Student: The target is a flagellar protein from Bacillota, possibly just one domain of it: MLHQQAQKQQGVKLSAHAQKRLQQRDIVLGEADMAKINKAVQQAADKGAKDSLLLYGDMALIASVKNKTVVTAMDGQSMKDHVFTNIDSAVVIK

The starting binder is an antibody Fv, numbered sequentially along each chain: VH: QVQLLESGAELARPGASVKLSCKASGYDFALFALQWVRQRPGQGLEWIGAILPIVDNIRYSQKFKGKATLTADTSSSTASMQLSSLASEDSAVYYCARILERTSYWGQGTSVTVSS VL: DIQMTQSPSSLSASLGGKVTITCKANQDISDDLAWYQHKPGKGPRLLIYYASNLKSGISSRFSGSGSGRDYSFSISNLEPEDAATYYCLQRYSYPRTFGGGTKLEIK

Co-folded model of the target and the binder:
Amino acid sequence: MLHQQAQKQQGVKLSAHAQKRLQQRDIVLGEADMAKINKAVQQAADKGAKDSLLLYGDMALIASVKNKTVVTAMDGQSMKDHVFTNIDSAVVIK
Amino acid sequence: QVQLLESGAELARPGASVKLSCKASGYDFALFALQWVRQRPGQGLEWIGAILPIVDNIRYSQKFKGKATLTADTSSSTASMQLSSLASEDSAVYYCARILERTSYWGQGTSVTVSS
Amino acid sequence: DIQMTQSPSSLSASLGGKVTITCKANQDISDDLAWYQHKPGKGPRLLIYYASNLKSGISSRFSGSGSGRDYSFSISNLEPEDAATYYCLQRYSYPRTFGGGTKLEIK
């Protein structure tokens, strides 16, 4: 309840696909996680990025900056071999 | 201020290889894809490929697979493109660029001349 | 690869006039199209992004429109410095693809 309300107010959404990928990894993003993700998307937007790779610990998120949406999530170790068809930038989330 | 400084003009023989470099400054080099574009004499712009240095993720245009090899050295903030098996049709001006949605920064271009 | 068909390949126009250049994609590119100005000896200059947005610092004489597969670019009140080659670039997917270019001469 509260997390969904905070997410709507902050604007960055998780796509259904991203939610499924996170659930498959038993990952729950709390309010603090979403705040960091929102800041990262804003940093990418300020630099004029379209689609950004968010490096968050050992996890990678692909975000549509324009749509303020996390499109998918993946294991950070497989990122080099992954085909990133539209990614023009990255943000490291600490 | 974002700047991309490309290496100097190259003169090469057919069959040789050259390595072009692009030194970036004014931004965090590892976090942004660096792209390569060429223009042959009398022709339009052709997109070659891109590298995102932080994860060493590389994409090529189909035409340039096997011709171009992209690398990046984050310690020197330098992207490189090796062109192999040079032929006369590879004579062109080659640009490096940081192409984002709302901004675009380009190097000054490197002339490559392939002559027998 | 996405193919971009740009028309015309060249045109000549008078000072103070208006010109329009078109690009057609072979698939929907969701407005992710940029317009660039390219002069000899310089790197291309971004004018319009996301089909219709004027880049900061670029004259409002430049405009862009379109959607789906069909895009247009216009320059009004032509000035001598507008003589250049203009390119569309789709940024919807890799590999990126330029249109064939339009050489504009000011007579």

How does it sit?

Tutor: Every structure and outcome here is a computer prediction, not a measurement. Heavy-chain Leu31 and Ala33 make backbone hydrogen bonds with target Ala90 and Asp88, while CDR-H2 lies against target Leu53, Leu55 and Met79. CDR-H3 holds the backbone of target Gly48. The light chain meets target Lys50, Lys66 and the loop around Asn86.

Student: What does the first round, heavy-chain A33M in CDR-H1, do?

Tutor: It is predicted to boost binding. Methionine keeps alanine's backbone bond and contact with target Asp88, and a couple of contacts elsewhere disappear. Its longer side chain may fill space better, but the contacts don't explain the gain. This becomes the working design.

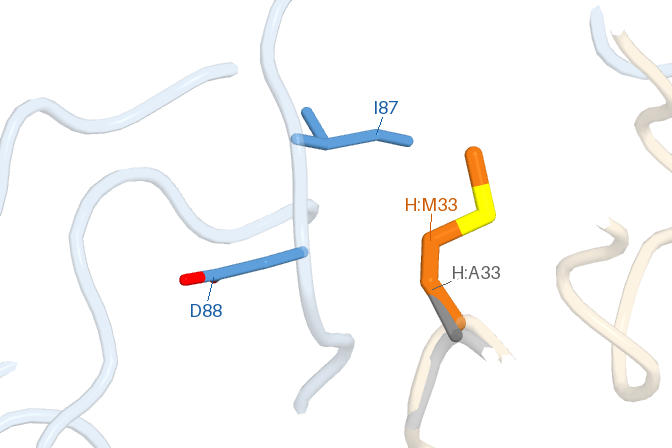
Heavy-chain A33M, with the old side chain in gray, the new one in orange, and target Ile87 and Asp88 in blue. These views use one predicted model apiece and draw its polar contacts as dashes; the discussion ignores those that don't recur across predictions.

Student: And nearby heavy-chain L31F?

Tutor: Predicted affinity falls. Phenylalanine preserves the backbone bond and packing with target Ala90 and also reaches Val92. Despite the added contact, the rigid ring may fit this strand less well, so leucine stays.

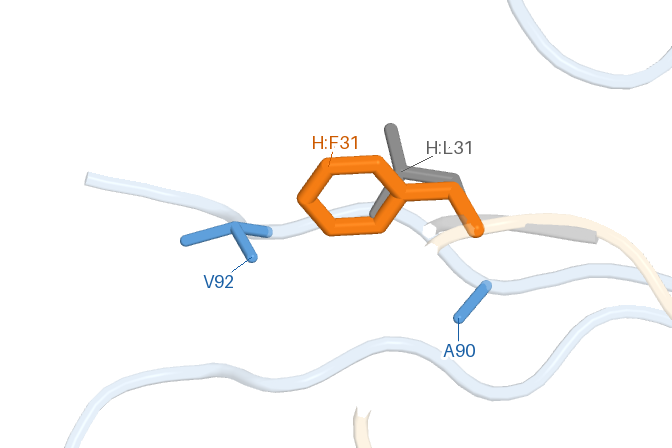
Heavy-chain L31F beside target Ala90 and Val92.

Student: What about heavy-chain I54V in CDR-H2 with light-chain R96K in CDR-L3?

Tutor: The pair scores level with the working design and is not kept. Valine still touches target Leu55, as isoleucine does. Lysine gives up arginine's hydrogen bond to target Asn86 but also its closeness to the like-charged Lys50, so the effects may cancel.

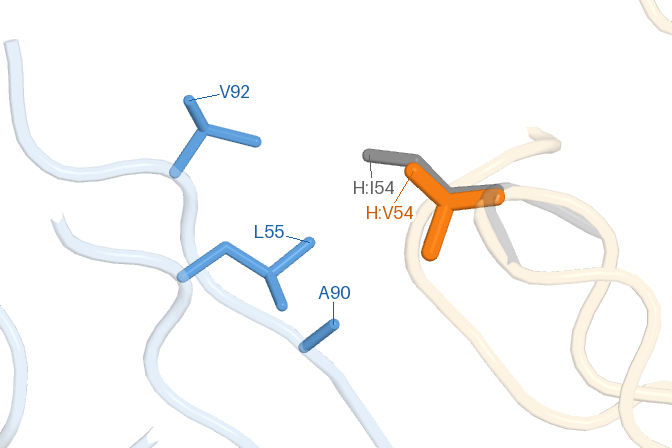
Heavy-chain I54V with target Leu55, Ala90 and Val92.

Student: Next, light-chain S30D in CDR-L1 and R91T in CDR-L3?

Tutor: Together they are expected to enhance affinity, and both carry forward. Where serine has no lasting contact, Asp30 forms a salt bridge with target Lys66, as light-chain Asp32 now does too. Thr91 keeps the backbone bond to target Lys50 and adds one to Asn86. Adding an acid and removing a base plausibly suits these lysines, though neither substitution can be credited alone.

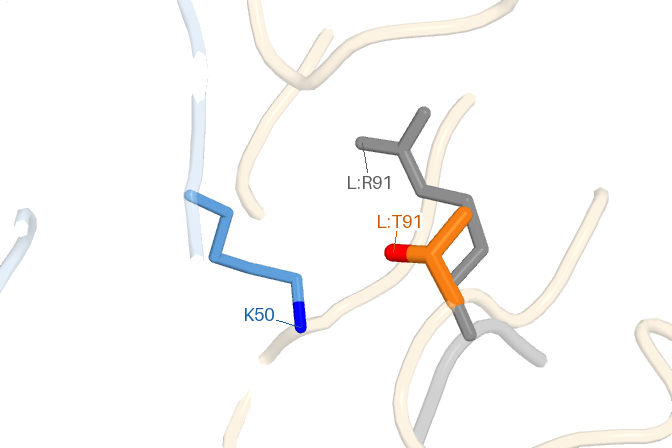
Light-chain R91T beside target Lys50.

Student: How about heavy-chain N57L in CDR-H2 and E101Q in CDR-H3, plus light-chain D32T?

Tutor: Predicted affinity holds steady, so none is adopted. Leu57 rests against target Ile87, whereas asparagine only grazes Met79, Lys80 and His82. Gln101 retains glutamate's contacts with target Gly48 and Lys50. Thr32 stays against Lys50 but loses the salt bridge to Lys66.

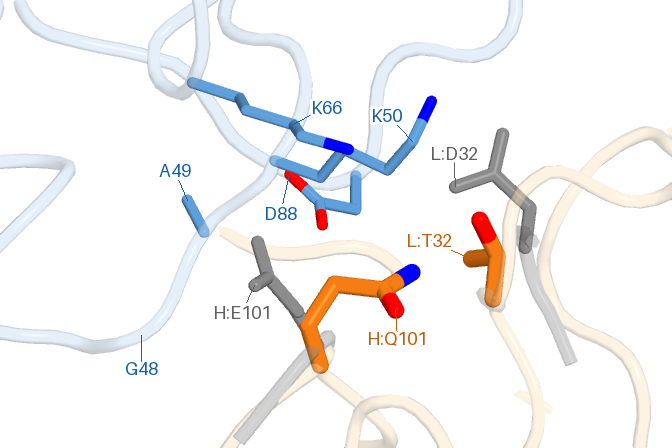
Heavy-chain E101Q and light-chain D32T near target Gly48, Lys50 and Lys66.

Student: What happens with heavy-chain R102F and S104G, both in CDR-H3?

Tutor: They score far below the working design and are dropped. Phe102 still touches target Gly48 but loses arginine's hydrogen bonds to the Ala45 and Gly48 backbones. The binder shifts, losing light-chain contacts with target Lys66. Position 104 has no stable target contact either way, but glycine might loosen the loop; this round cannot separate the two substitutions.

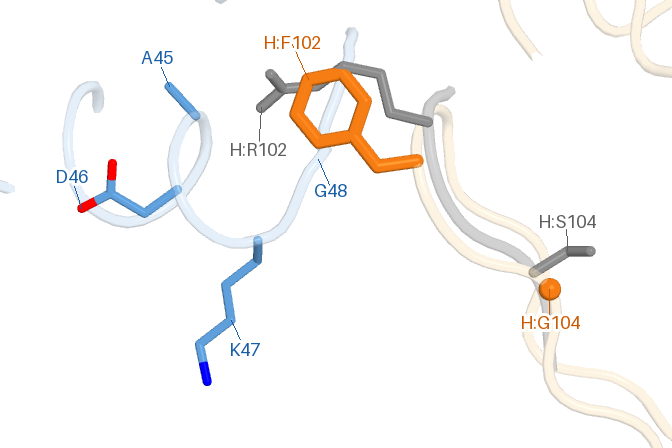
Heavy-chain R102F and S104G with target Ala45 through Gly48.

Student: And heavy-chain R102P with light-chain Y50K in CDR-L2?

Tutor: These are predicted to diminish binding sharply, and neither is kept. Proline, which has no backbone hydrogen to donate, loses the contacts with target Ala45 and Gly48. The new lysine loses tyrosine's packing against target Lys66 and may be repelled by it. Either could be responsible.

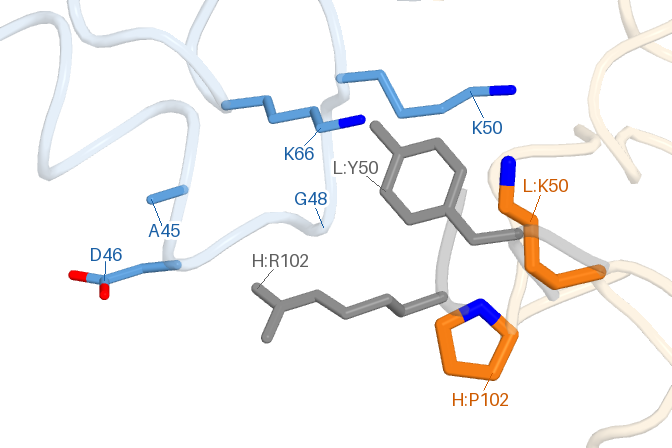
Heavy-chain R102P and light-chain Y50K near target Ala45, Gly48 and Lys66.

Student: What does light-chain D32T do alone?

Tutor: It leaves predicted binding about the same, and Asp32 stays. Threonine keeps the contact with target Lys50 without the Lys66 salt bridge. That bridge seems dispensable here, perhaps because light-chain Asp30 also pairs with Lys66.

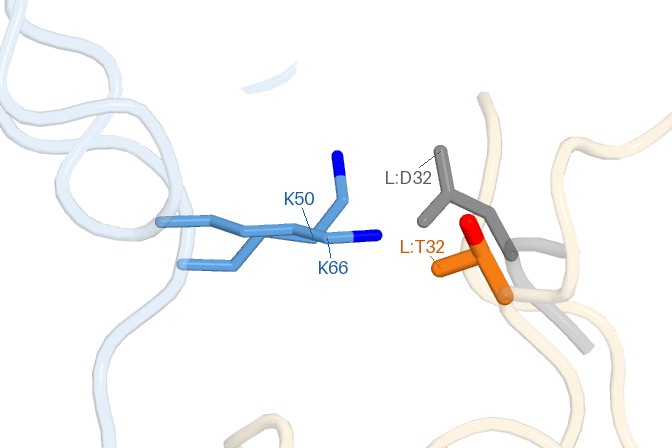
Light-chain D32T between target Lys50 and Lys66.

Student: And light-chain S93T, in CDR-L3?

Tutor: It scores on a par with the working design, which keeps serine. Both small hydroxyl side chains only brush target Asn86, so the extra methyl group appears to matter little.

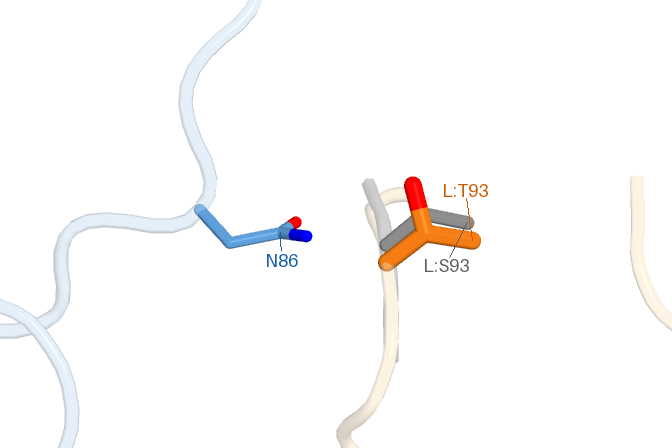
Light-chain S93T beside target Asn86.

Student: What about heavy-chain N57T with L100I in CDR-H3?

Tutor: The pair is expected to reduce affinity and is set aside. Thr57 loses asparagine's faint contacts, while Ile100 touches target Gly48 and Asp88 just as leucine does. Heavy-chain Met33 and Leu52 lose contact with target Ile87 and Ser89, respectively. Branching close to the backbone may disturb the fit at either position.

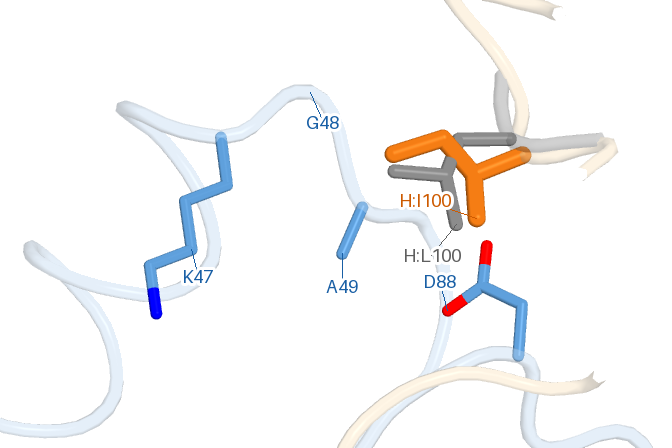
Heavy-chain L100I with target Lys47, Gly48, Ala49 and Asp88.

Student: Suppose heavy-chain E101Q and R102F join light-chain Y92D in CDR-L3?

Tutor: Predicted affinity is essentially unchanged, and the working design stands. Gln101 keeps the backbone bond to target Gly48, and Phe102 trades arginine's hydrogen bonds for packing along Asp46, Lys47 and Gly48. Asp92 loses tyrosine's backbone bond to target Asn86. Phenylalanine can evidently be accommodated, which casts suspicion on S104G, or that particular pairing, in round six.

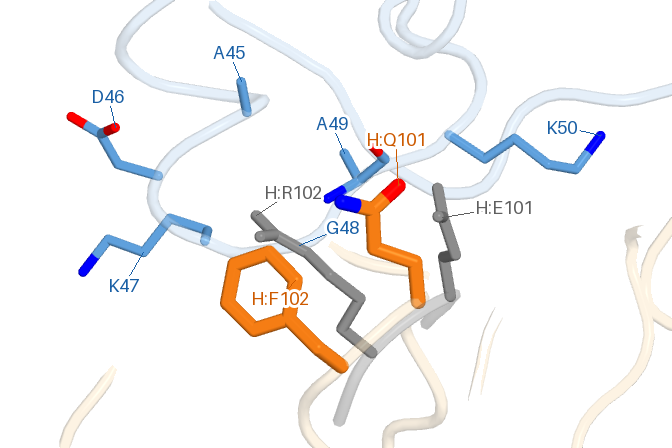
Heavy-chain R102F and E101Q along target Ala45 through Lys50.

Student: And heavy-chain N57L, E101Q and R102F together?

Tutor: Predicted affinity rises, and all three enter the working design. Phe102 again lies along target Asp46 to Gly48, its ring plausibly suiting exposed backbone and the nonpolar part of Lys47. Gln101 bonds to Gly48 and touches Lys50, while Leu57 only grazes target Ile87. Compared with the previous round, this adds Leu57 and retains light-chain Tyr92, and either may matter. Since N57L and E101Q bring no gain in round five, the benefit seems to depend on the combination.

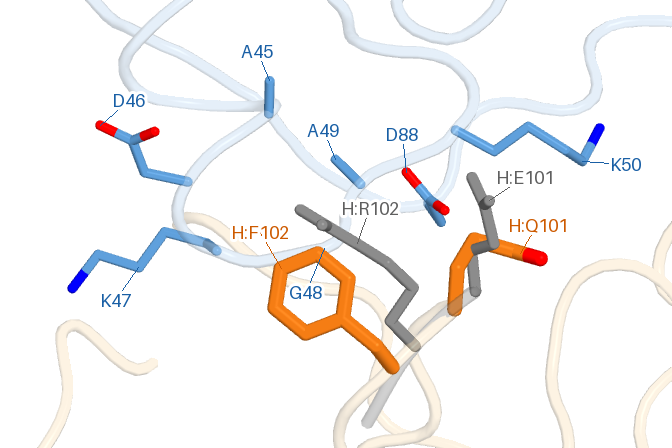
Heavy-chain R102F and E101Q with target Ala45 through Lys50 and Asp88.

Student: What of heavy-chain R59L in CDR-H2 with light-chain Y94D in CDR-L3?

Tutor: That design scores below the working one and is discarded. Leucine cannot make arginine's hydrogen bond to the target His82 backbone and merely skims Phe84. Asp94 still bonds to target Asn86 but loses tyrosine's packing against Thr85 and Asn86 and its bond to the Ile87 backbone. Both losses could loosen the hold on this loop.

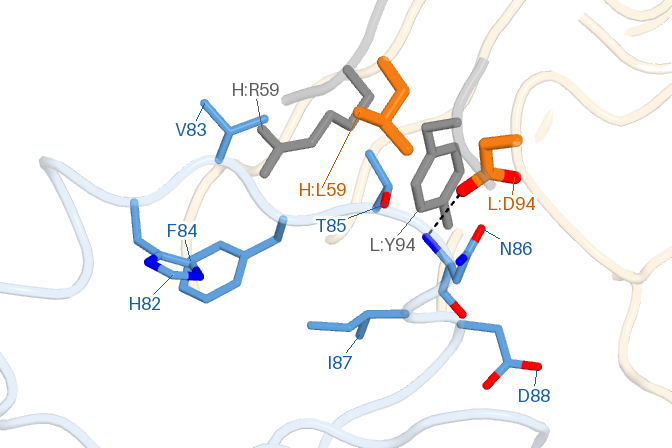
Light-chain Y94D and heavy-chain R59L beside target His82 through Asp88.

Student: How does heavy-chain L31I fare?

Tutor: It is predicted to diminish binding, so Leu31 remains. The backbone bond and packing with target Ala90 persist, leaving no lost contact to blame. With phenylalanine also scoring lower, leucine's particular shape seems preferred.

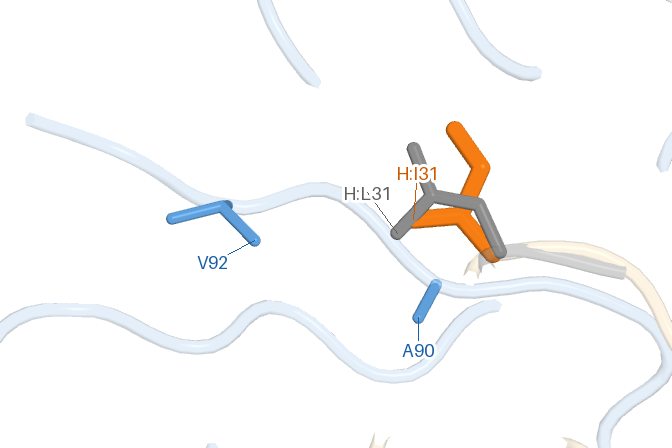
Heavy-chain L31I beside target Ala90 and Val92.

Student: And reverting with heavy-chain L57N, alongside light-chain D32N and T91K?

Tutor: Predicted affinity falls steeply, and the set is rejected. Asn57 swaps a light touch on target Ile87 for packing and a hydrogen bond with Phe84. Asn32 loses salt bridges to target Lys50 and Lys66, and Lys91 loses the backbone bond to Lys50. Removing the acid at 32 is tolerated earlier, so the added positive charge is a suspect, though it is not isolated.

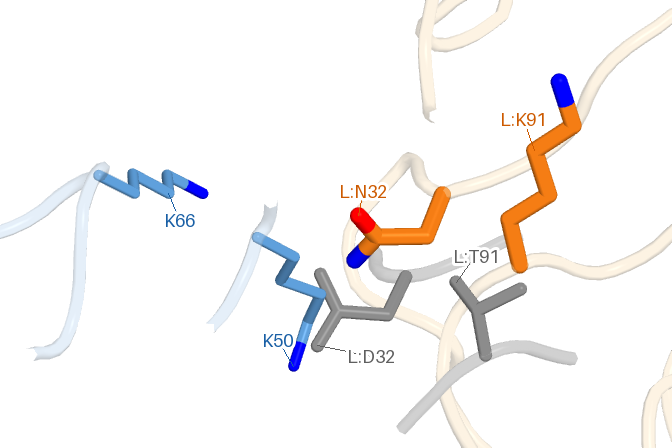
Light-chain D32N and T91K near target Lys50 and Lys66.

Student: What does light-chain S93T do in the present working design?

Tutor: Predicted affinity again stays level, and serine remains. Threonine now makes a hydrogen bond to target Asn86, which serine only brushes, but that may simply replace a bond to water.

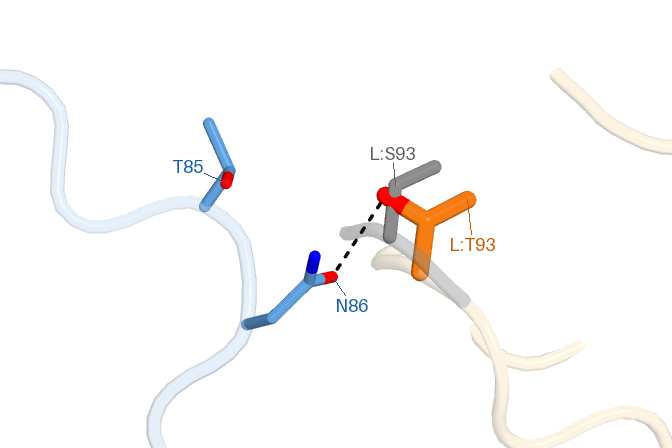
Light-chain S93T with target Thr85 and Asn86.

Student: Which design comes out best overall?

Tutor: The one from round twelve, with heavy-chain A33M, N57L, E101Q and R102F and light-chain S30D and R91T. It scores far above the start, with a confidently predicted interface.

Its sequence is: VH: QVQLLESGAELARPGASVKLSCKASGYDFALFMLQWVRQRPGQGLEWIGAILPIVDLIRYSQKFKGKATLTADTSSSTASMQLSSLASEDSAVYYCARILQFTSYWGQGTSVTVSS VL: DIQMTQSPSSLSASLGGKVTITCKANQDIDDDLAWYQHKPGKGPRLLIYYASNLKSGISSRFSGSGSGRDYSFSISNLEPEDAATYYCLQTYSYPRTFGGGTKLEIK

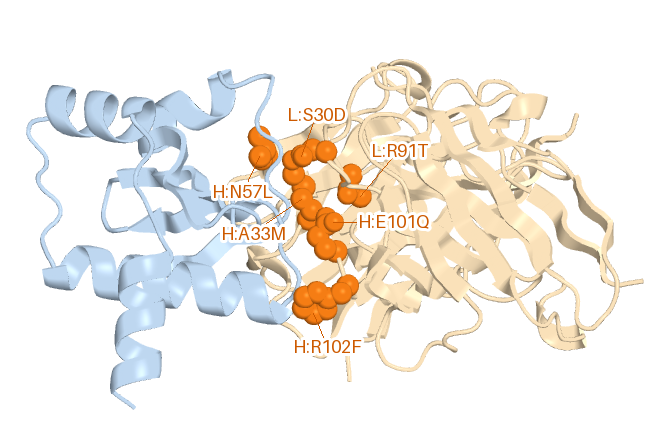
The whole final complex, with the target in pale blue, the binder in pale orange and the changed side chains as orange spheres.

Student: So what does this target want from a binder?

Tutor: The predictions favor backbone pairing with target Ala90 and Asp88, using leucine at heavy-chain 31 and methionine at 33. Nonpolar heavy-chain residues at 54 and 55 cover target Leu55, Leu53 and Met79. Around target Gly48, they favor heavy-chain Leu100 with Gln101 and aromatic Phe102, the latter two accompanied by Leu57.

Near target Lys50 and Lys66, they favor an acidic or neutral light-chain surface: Asp30, Thr91, Tyr50, and aspartate or, in the earlier design, threonine at 32. Heavy-chain Arg59 and light-chain Tyr94 hold the target loop from His82 to Ile87 through hydrogen bonds and aromatic packing.

They disfavor phenylalanine or isoleucine at heavy-chain 31. Judging only from combined substitutions, also avoid new lysines facing the target's lysines, proline at heavy-chain 102, glycine at 104, and replacing heavy-chain Arg59 and light-chain Tyr94 together. An extra contact alone does not promise better predicted binding.